Side-chain swaps in a nanobody against the flagellar protein FliS

The starting design was a nanobody (VHH) of 120 residues, set against a largely helical surface of FliS, a flagellar biosynthetic protein from Polynucleobacter. All structures and outcomes described here are predictions from a structural model, and none has been verified by measurement.

Target sequence: MNKAALKYADGNNLTSVMAADARELIVLIHERIFDHLTTAKKALENDQMPADSFVKASDLIIKGLLGCLDYKKGKEIAENLSVIYLWSIQELISARAERSADKVQDVINTLTPLYEAWVEISDRV

Starting nanobody: DVQLVESGGGLVQAGGSLGLSCAASGTIFSIIPMGWYRQAPGKQREMVATSLINGVTIYADSAKGRFTISRDNAKNTVYLQMNSLKPEDTAVYYCNYLVWDDSGNPRSYWGQGTQVTVSS

Co-folded model of the target and the binder:
Amino acid sequence: MNKAALKYADGNNLTSVMAADARELIVLIHERIFDHLTTAKKALENDQMPADSFVKASDLIIKGLLGCLDYKKGKEIAENLSVIYLWSIQELISARAERSADKVQDVINTLTPLYEAWVEISDRV
Amino acid sequence: DVQLVESGGGLVQAGGSLGLSCAASGTIFSIIPMGWYRQAPGKQREMVATSLINGVTIYADSAKGRFTISRDNAKNTVYLQMNSLKPEDTAVYYCNYLVWDDSGNPRSYWGQGTQVTVSS
């Protein structure tokens, strides 16, 4: 799980699958995802159902990240990132159904090294 | 609610071919991706192939070059053509649909599974 995400945290690999002008937007999208996931985790720890946070996080992953990958310029890397993003969506669906804050944290942990790599690329320019 | 029915599994000799299909019925508002997963005894369920909403197809490394996913959106049906089958492909194969429900939530639906057994 996390080892696959770390493999793709290399900033040079990431530049092949994202347009340069989209890099700052991708960083912001990850920050919004983390805001929603953090909200969802806290709500679950207080025995609340944060349905809106789950919907918003999943929507950002599907439309904001998965939909933005360039499969022509970096097919293998784009496919591997897609597997991670699809896994994240499936895990969030399970987290909501099971009311599992631990599964929300697993998604945060998996996406964090990707986010850090995107931040590093965006700061270079 | 959505129901998924897989078909096409069975026993096949190594090197052979098998085609799986999965039809969805029930109330479907919008489908995001359709995919095939498999689970061998004592192992975690793993992705085999996924057809994304934009037409992109994704394959696990173990399936590349041997398996082909396709979809018929008019029939809400996804197919998996499996060629050059190996004993390590033996597993229960599940179709998976990610769909939007009537409230805009993504939902994951799984079939009951179809057994694929590859003998030497």

Residues are numbered sequentially along each chain, not by an antibody scheme. In the binder's CDR3, Asn96 and Ser108 both hydrogen-bonded to the target's Gln90. Leu98 lay against the target's Ile89 and Gln90, Pro106 against its Ser58 and Ile93, and Ser108 also against its Ile93. Binder Asn105 touched target Val55 and hydrogen-bonded to target Arg96, which also had the like charge of binder Arg107 nearby. The target's Ile62 was covered by Trp100 of CDR3 and Ile32 of CDR1. From CDR2, Thr50, Val56 and Ile58 met the target's Leu86, Tyr71 and Glu79, respectively, and framework Lys64 formed a salt bridge with that glutamate.

Every swap was made in the binder, on the best design so far, called the reference. The starting design was the initial reference.

Binding was assessed for the Pro106→Leu variant, which was predicted to bind far less strongly than the reference. The proline had rested against the target's Ser58 and Ile93, whereas the leucine variant could not be placed reliably on the target. Leucine is also nonpolar, but it reaches farther and lacks the ring that restrains the backbone, so either the fit or the shape of CDR3 may have suffered.

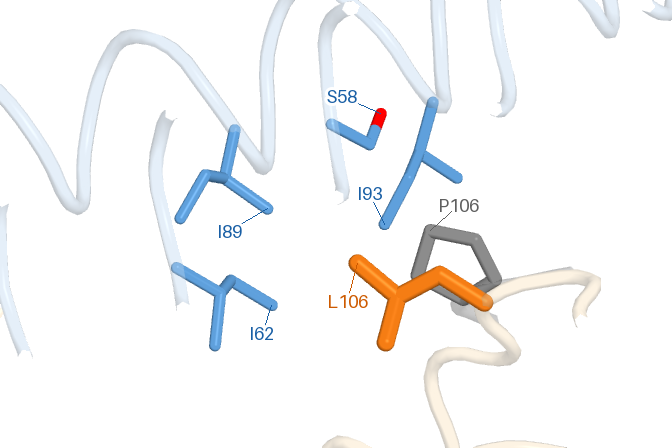
Pro106→Leu near target Ser58, Ile62, Ile89 and Ile93, with the old side chain in gray, the new one in orange and the target's residues in blue. Dashes in these pictures mark polar contacts in a single prediction; some don't hold up in repeat predictions, and the text doesn't count them.

Following Thr50→Trp + Pro106→Lys, the binder was predicted to bind much more weakly. No dependable pose emerged to show what became of the contacts with target Leu86, Ser58 and Ile93. Losing the proline again was a plausible cause, especially with a charge brought near the target's isoleucine, but the bulky tryptophan could also have contributed.

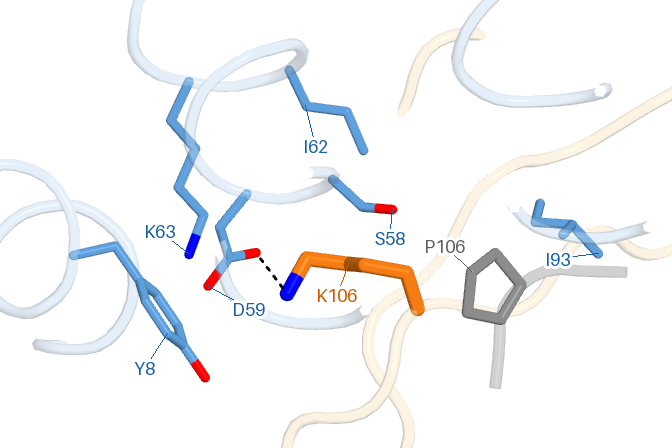
Pro106→Lys with the target's Ser58, Asp59, Ile62, Lys63 and Ile93.

Ser108→Asn was computed against the reference, and the outcome was negative for binding. The asparagine still touched the target's Gln90 and Ile93, but the serine's hydrogen bond to Gln90 was gone. A short hydroxyl apparently met that glutamine at a distance and angle that the longer amide could not reproduce.

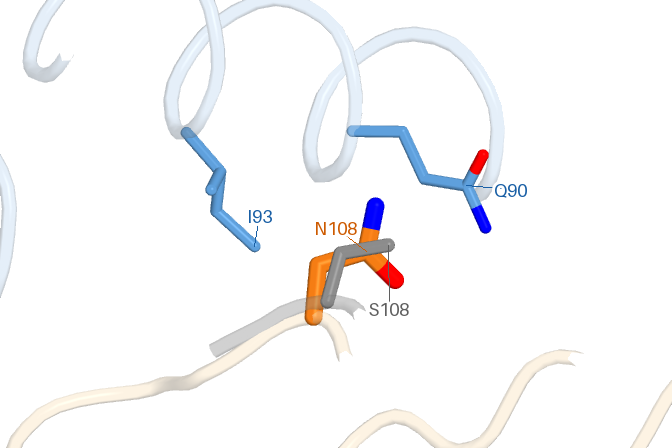
Ser108→Asn beside the target's Gln90 and Ile93.

The Leu98→Tyr variant was predicted to bind far less strongly than the reference. Leucine had nestled against the target's Ile89 and Gln90, and with tyrosine the placement of the binder became uncertain. A long, rigid ring may have been too much for the space between CDR3 and this helix.

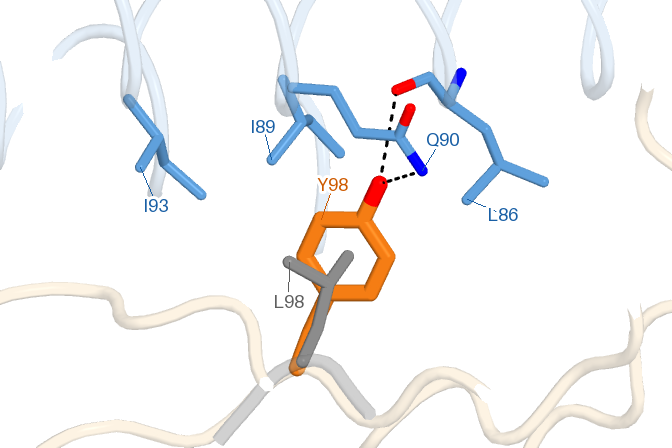
Leu98→Tyr with the target's Leu86, Ile89, Gln90 and Ile93.

With Tyr59→His + Trp100→His, the binder was expected to bind more strongly, and this design became the reference. In CDR3, His100 traded the tryptophan's contact with target Ile62 for a hydrogen bond to target Asp59, a natural partner for a histidine NH. In CDR2, His59 just grazed target Glu79, where the tyrosine had made no lasting contact. Binder Leu52 also settled against target Tyr71. Neither histidine was tested alone, so the gain belonged to the pair.

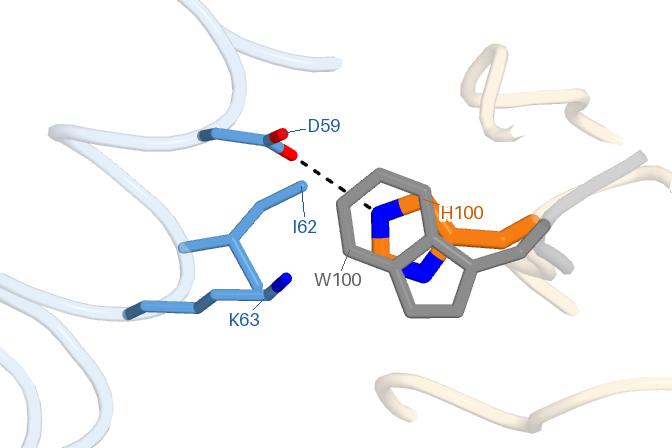
Trp100→His near the target's Asp59, Ile62 and Lys63.

The computed outcome of Thr50→Gln was essentially flat for binding, and the reference was kept. Glutamine lay against the target's Leu86, as threonine had. The position evidently had room for a longer side chain, though a polar amide offered little to a leucine.

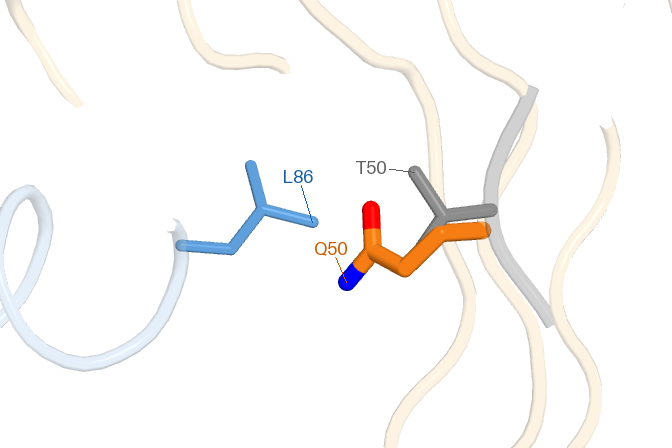
Thr50→Gln beside the target's Leu86.

Binding was assessed for Gly104→Leu + Ser108→Asn and was predicted to be far weaker than that of the reference. Gly104 had only brushed target Val55, while Ser108 had bonded to target Gln90, and the double variant found no convincing pose. Asn108 had already been unfavorable alone. Replacing a glycine, which permits backbone angles that leucine resists, may have strained the loop as well.

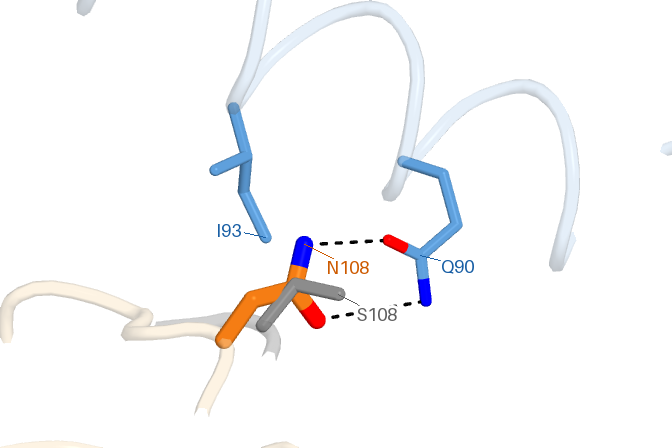
Ser108→Asn, from the design that also carried Gly104→Leu, with the target's Gln90 and Ile93.

Following Asn105→Trp, the binder was predicted to bind more strongly, and the swap was carried forward alongside both histidines. The asparagine had touched target Val55 and hydrogen-bonded to target Arg96. The tryptophan spread across the target's Phe54, Val55, Ser58, Leu92, Ile93 and Arg96, and neighboring binder Pro106 gained contact with target Ile89. Burying this largely hydrophobic patch under a broad ring probably outweighed the losses, which included the asparagine's hydrogen bond, the His100 bond to target Asp59 and the close fit of Leu98 against target Ile89.

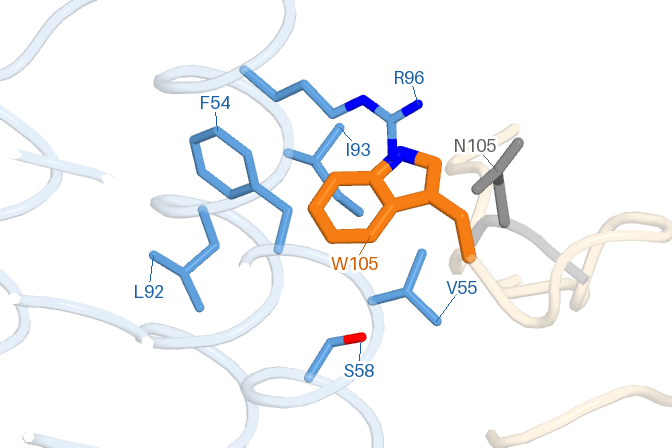
Asn105→Trp among the target's Phe54, Val55, Ser58, Leu92, Ile93 and Arg96.

Ser103→Ala was computed against the new reference, came out about level for binding and was not kept. Both side chains only skimmed the target's Val55, suggesting that the hydroxyl did little at this edge of the interface.

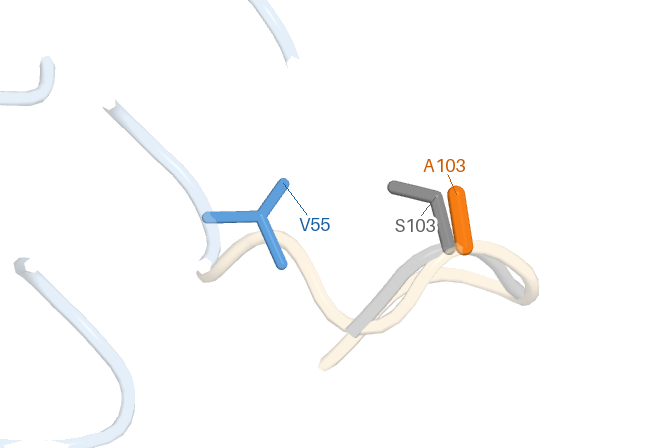
Ser103→Ala near the target's Val55.

The Leu52→Met variant was predicted to bind about as strongly as the reference, so leucine stayed. Leucine had leaned on Tyr71 in a target loop, while methionine reached the target's Leu66 instead. One hydrophobic contact seemed to replace another of similar worth.

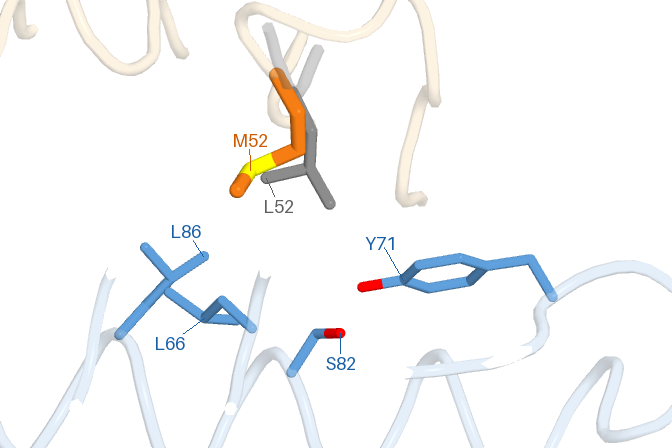
Leu52→Met with the target's Leu66, Tyr71, Ser82 and Leu86.

After Leu98→Asn + Ser108→Asn, modelled binding was much weaker. In the reference, Leu98 lay loosely over the target's Leu86, Ile89, Gln90 and Ile93, and Ser108 held its bond to Gln90. The variant had no trustworthy pose. An amide would suit those mostly greasy surroundings poorly, but the accompanying Asn108 left the cost of Asn98 itself unresolved.

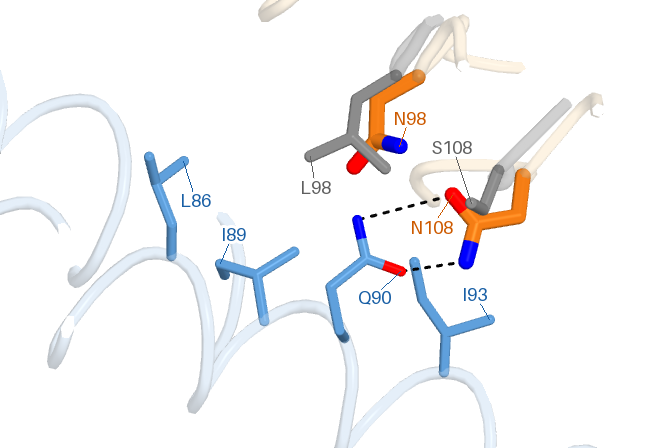
Leu98→Asn + Ser108→Asn with the target's Leu86, Ile89, Gln90 and Ile93.

For Leu52→Tyr, the computed outcome was negative for binding. The tyrosine met the target's Leu66 and Leu86 in place of its Tyr71. Methionine had also left Tyr71 without penalty, so that loss alone did not explain the result. The stiffer, bulkier ring or its hydroxyl may have fitted less well among the leucines.

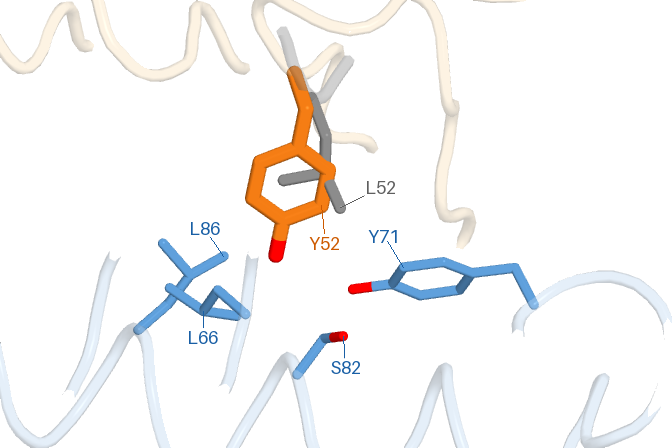
Leu52→Tyr with the target's Leu66, Tyr71, Ser82 and Leu86.

Binding was assessed for Thr50→Met and was predicted to be about the same as for the reference, which stayed in place. Methionine made firm contact with target Leu86, which threonine by now reached only marginally. Binder Met47 gained contact with target Val83 and binder Lys64 formed a salt bridge with target Glu76, but binder Ile32 left target Ile62. These shifts may have cancelled out.

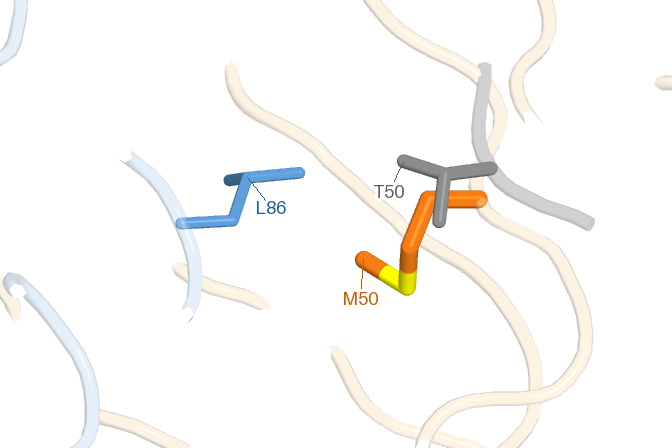
Thr50→Met beside the target's Leu86.

Following Thr50→Ile, the binder was predicted to bind more strongly, and this design became the reference. Isoleucine turned the threonine's faint touch on target Leu86 into a solid contact. Glutamine and methionine had reached that leucine too, without benefit, so contact alone was not enough. Isoleucine keeps threonine's branching next to the backbone while replacing the hydroxyl with hydrocarbon, and that compact, nonpolar shape was the likely advantage.

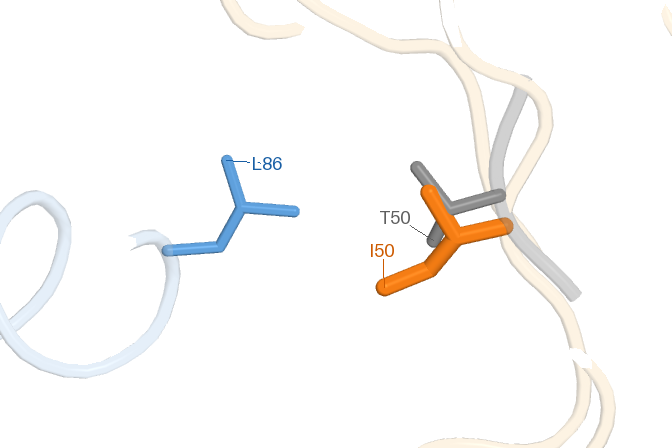
Thr50→Ile beside the target's Leu86.

Asn96→Leu was computed against this reference, and the outcome was strongly negative for binding. Leucine could not keep the asparagine's hydrogen bond to target Gln90 and scarcely reached it. Binder Ser108 lost its own bond to Gln90, and binder Leu52 came away from target Tyr71. A new bond from binder Tyr37 to Gln90 apparently did not compensate, nor did the separation of binder Asp61 from the like charge of target Glu76.

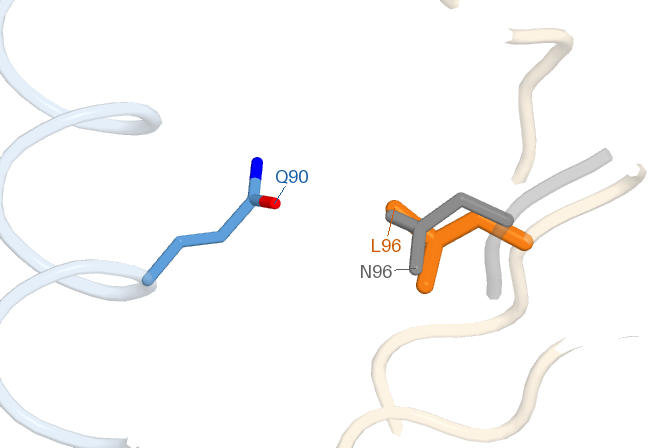
Asn96→Leu beside the target's Gln90.

The Asn96→Asp variant was predicted to bind far less strongly than the reference. Its pose was too uncertain to show whether any bond to target Gln90 survived. Aspartate has nearly the shape of asparagine, but it adds a charge and lacks the side-chain hydrogen-bond donor. Together with the leucine result, this suggested that the position needed a neutral polar group.

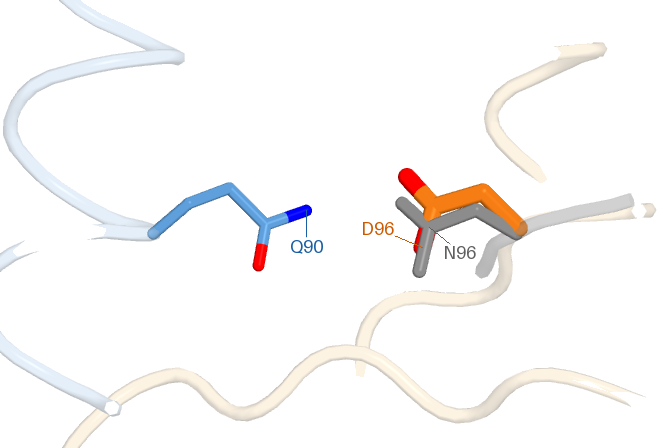
Asn96→Asp near the target's Gln90, with the variant laid onto the earlier design's pose.

The best design overall carried Thr50→Ile + Tyr59→His + Trp100→His + Asn105→Trp. It was predicted to bind far more strongly than the starting design, with a confidently modelled interface.

Final nanobody: DVQLVESGGGLVQAGGSLGLSCAASGTIFSIIPMGWYRQAPGKQREMVAISLINGVTIHADSAKGRFTISRDNAKNTVYLQMNSLKPEDTAVYYCNYLVHDDSGWPRSYWGQGTQVTVSS

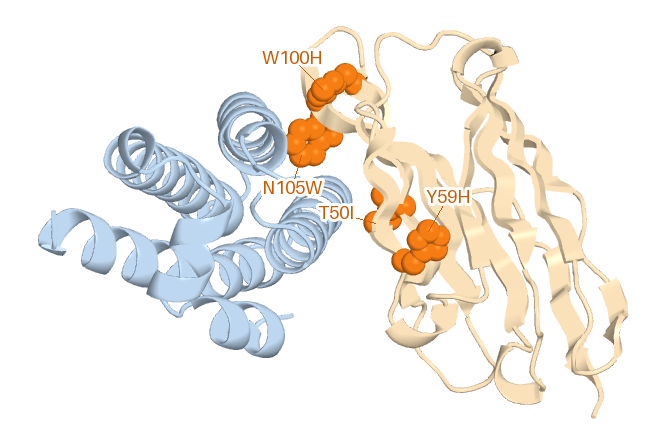
The whole final complex, with the target in pale blue, the binder in pale orange and the side chains that differ from the start as orange spheres.

Taken together, the predictions favored hydrophobic cover of the FliS helices around a precise polar contact at the target's Gln90. That glutamine was best served by binder Asn96 and Ser108, both hydrogen-bonded to it. The patch around target Phe54, Val55, Leu92 and Ile93 favored a broad aromatic ring, supplied by binder Trp105. Beside it, binder Pro106 fitted against target Ser58, Ile62, Ile89 and Ile93, and binder Leu98 met Ile89. Target Leu86 favored a compact, branched hydrophobe, isoleucine, at binder position 50, while binder position 52, near target Tyr71 and Leu66, accepted leucine or methionine. The histidines at binder positions 59 and 100 were favored as a pair, although neither held a firm target contact in the final model.

The predictions argued against replacing binder Pro106, putting tyrosine at binder positions 52 or 98, lengthening binder Ser108 to asparagine, and exchanging binder Asn96 for a nonpolar or acidic side chain.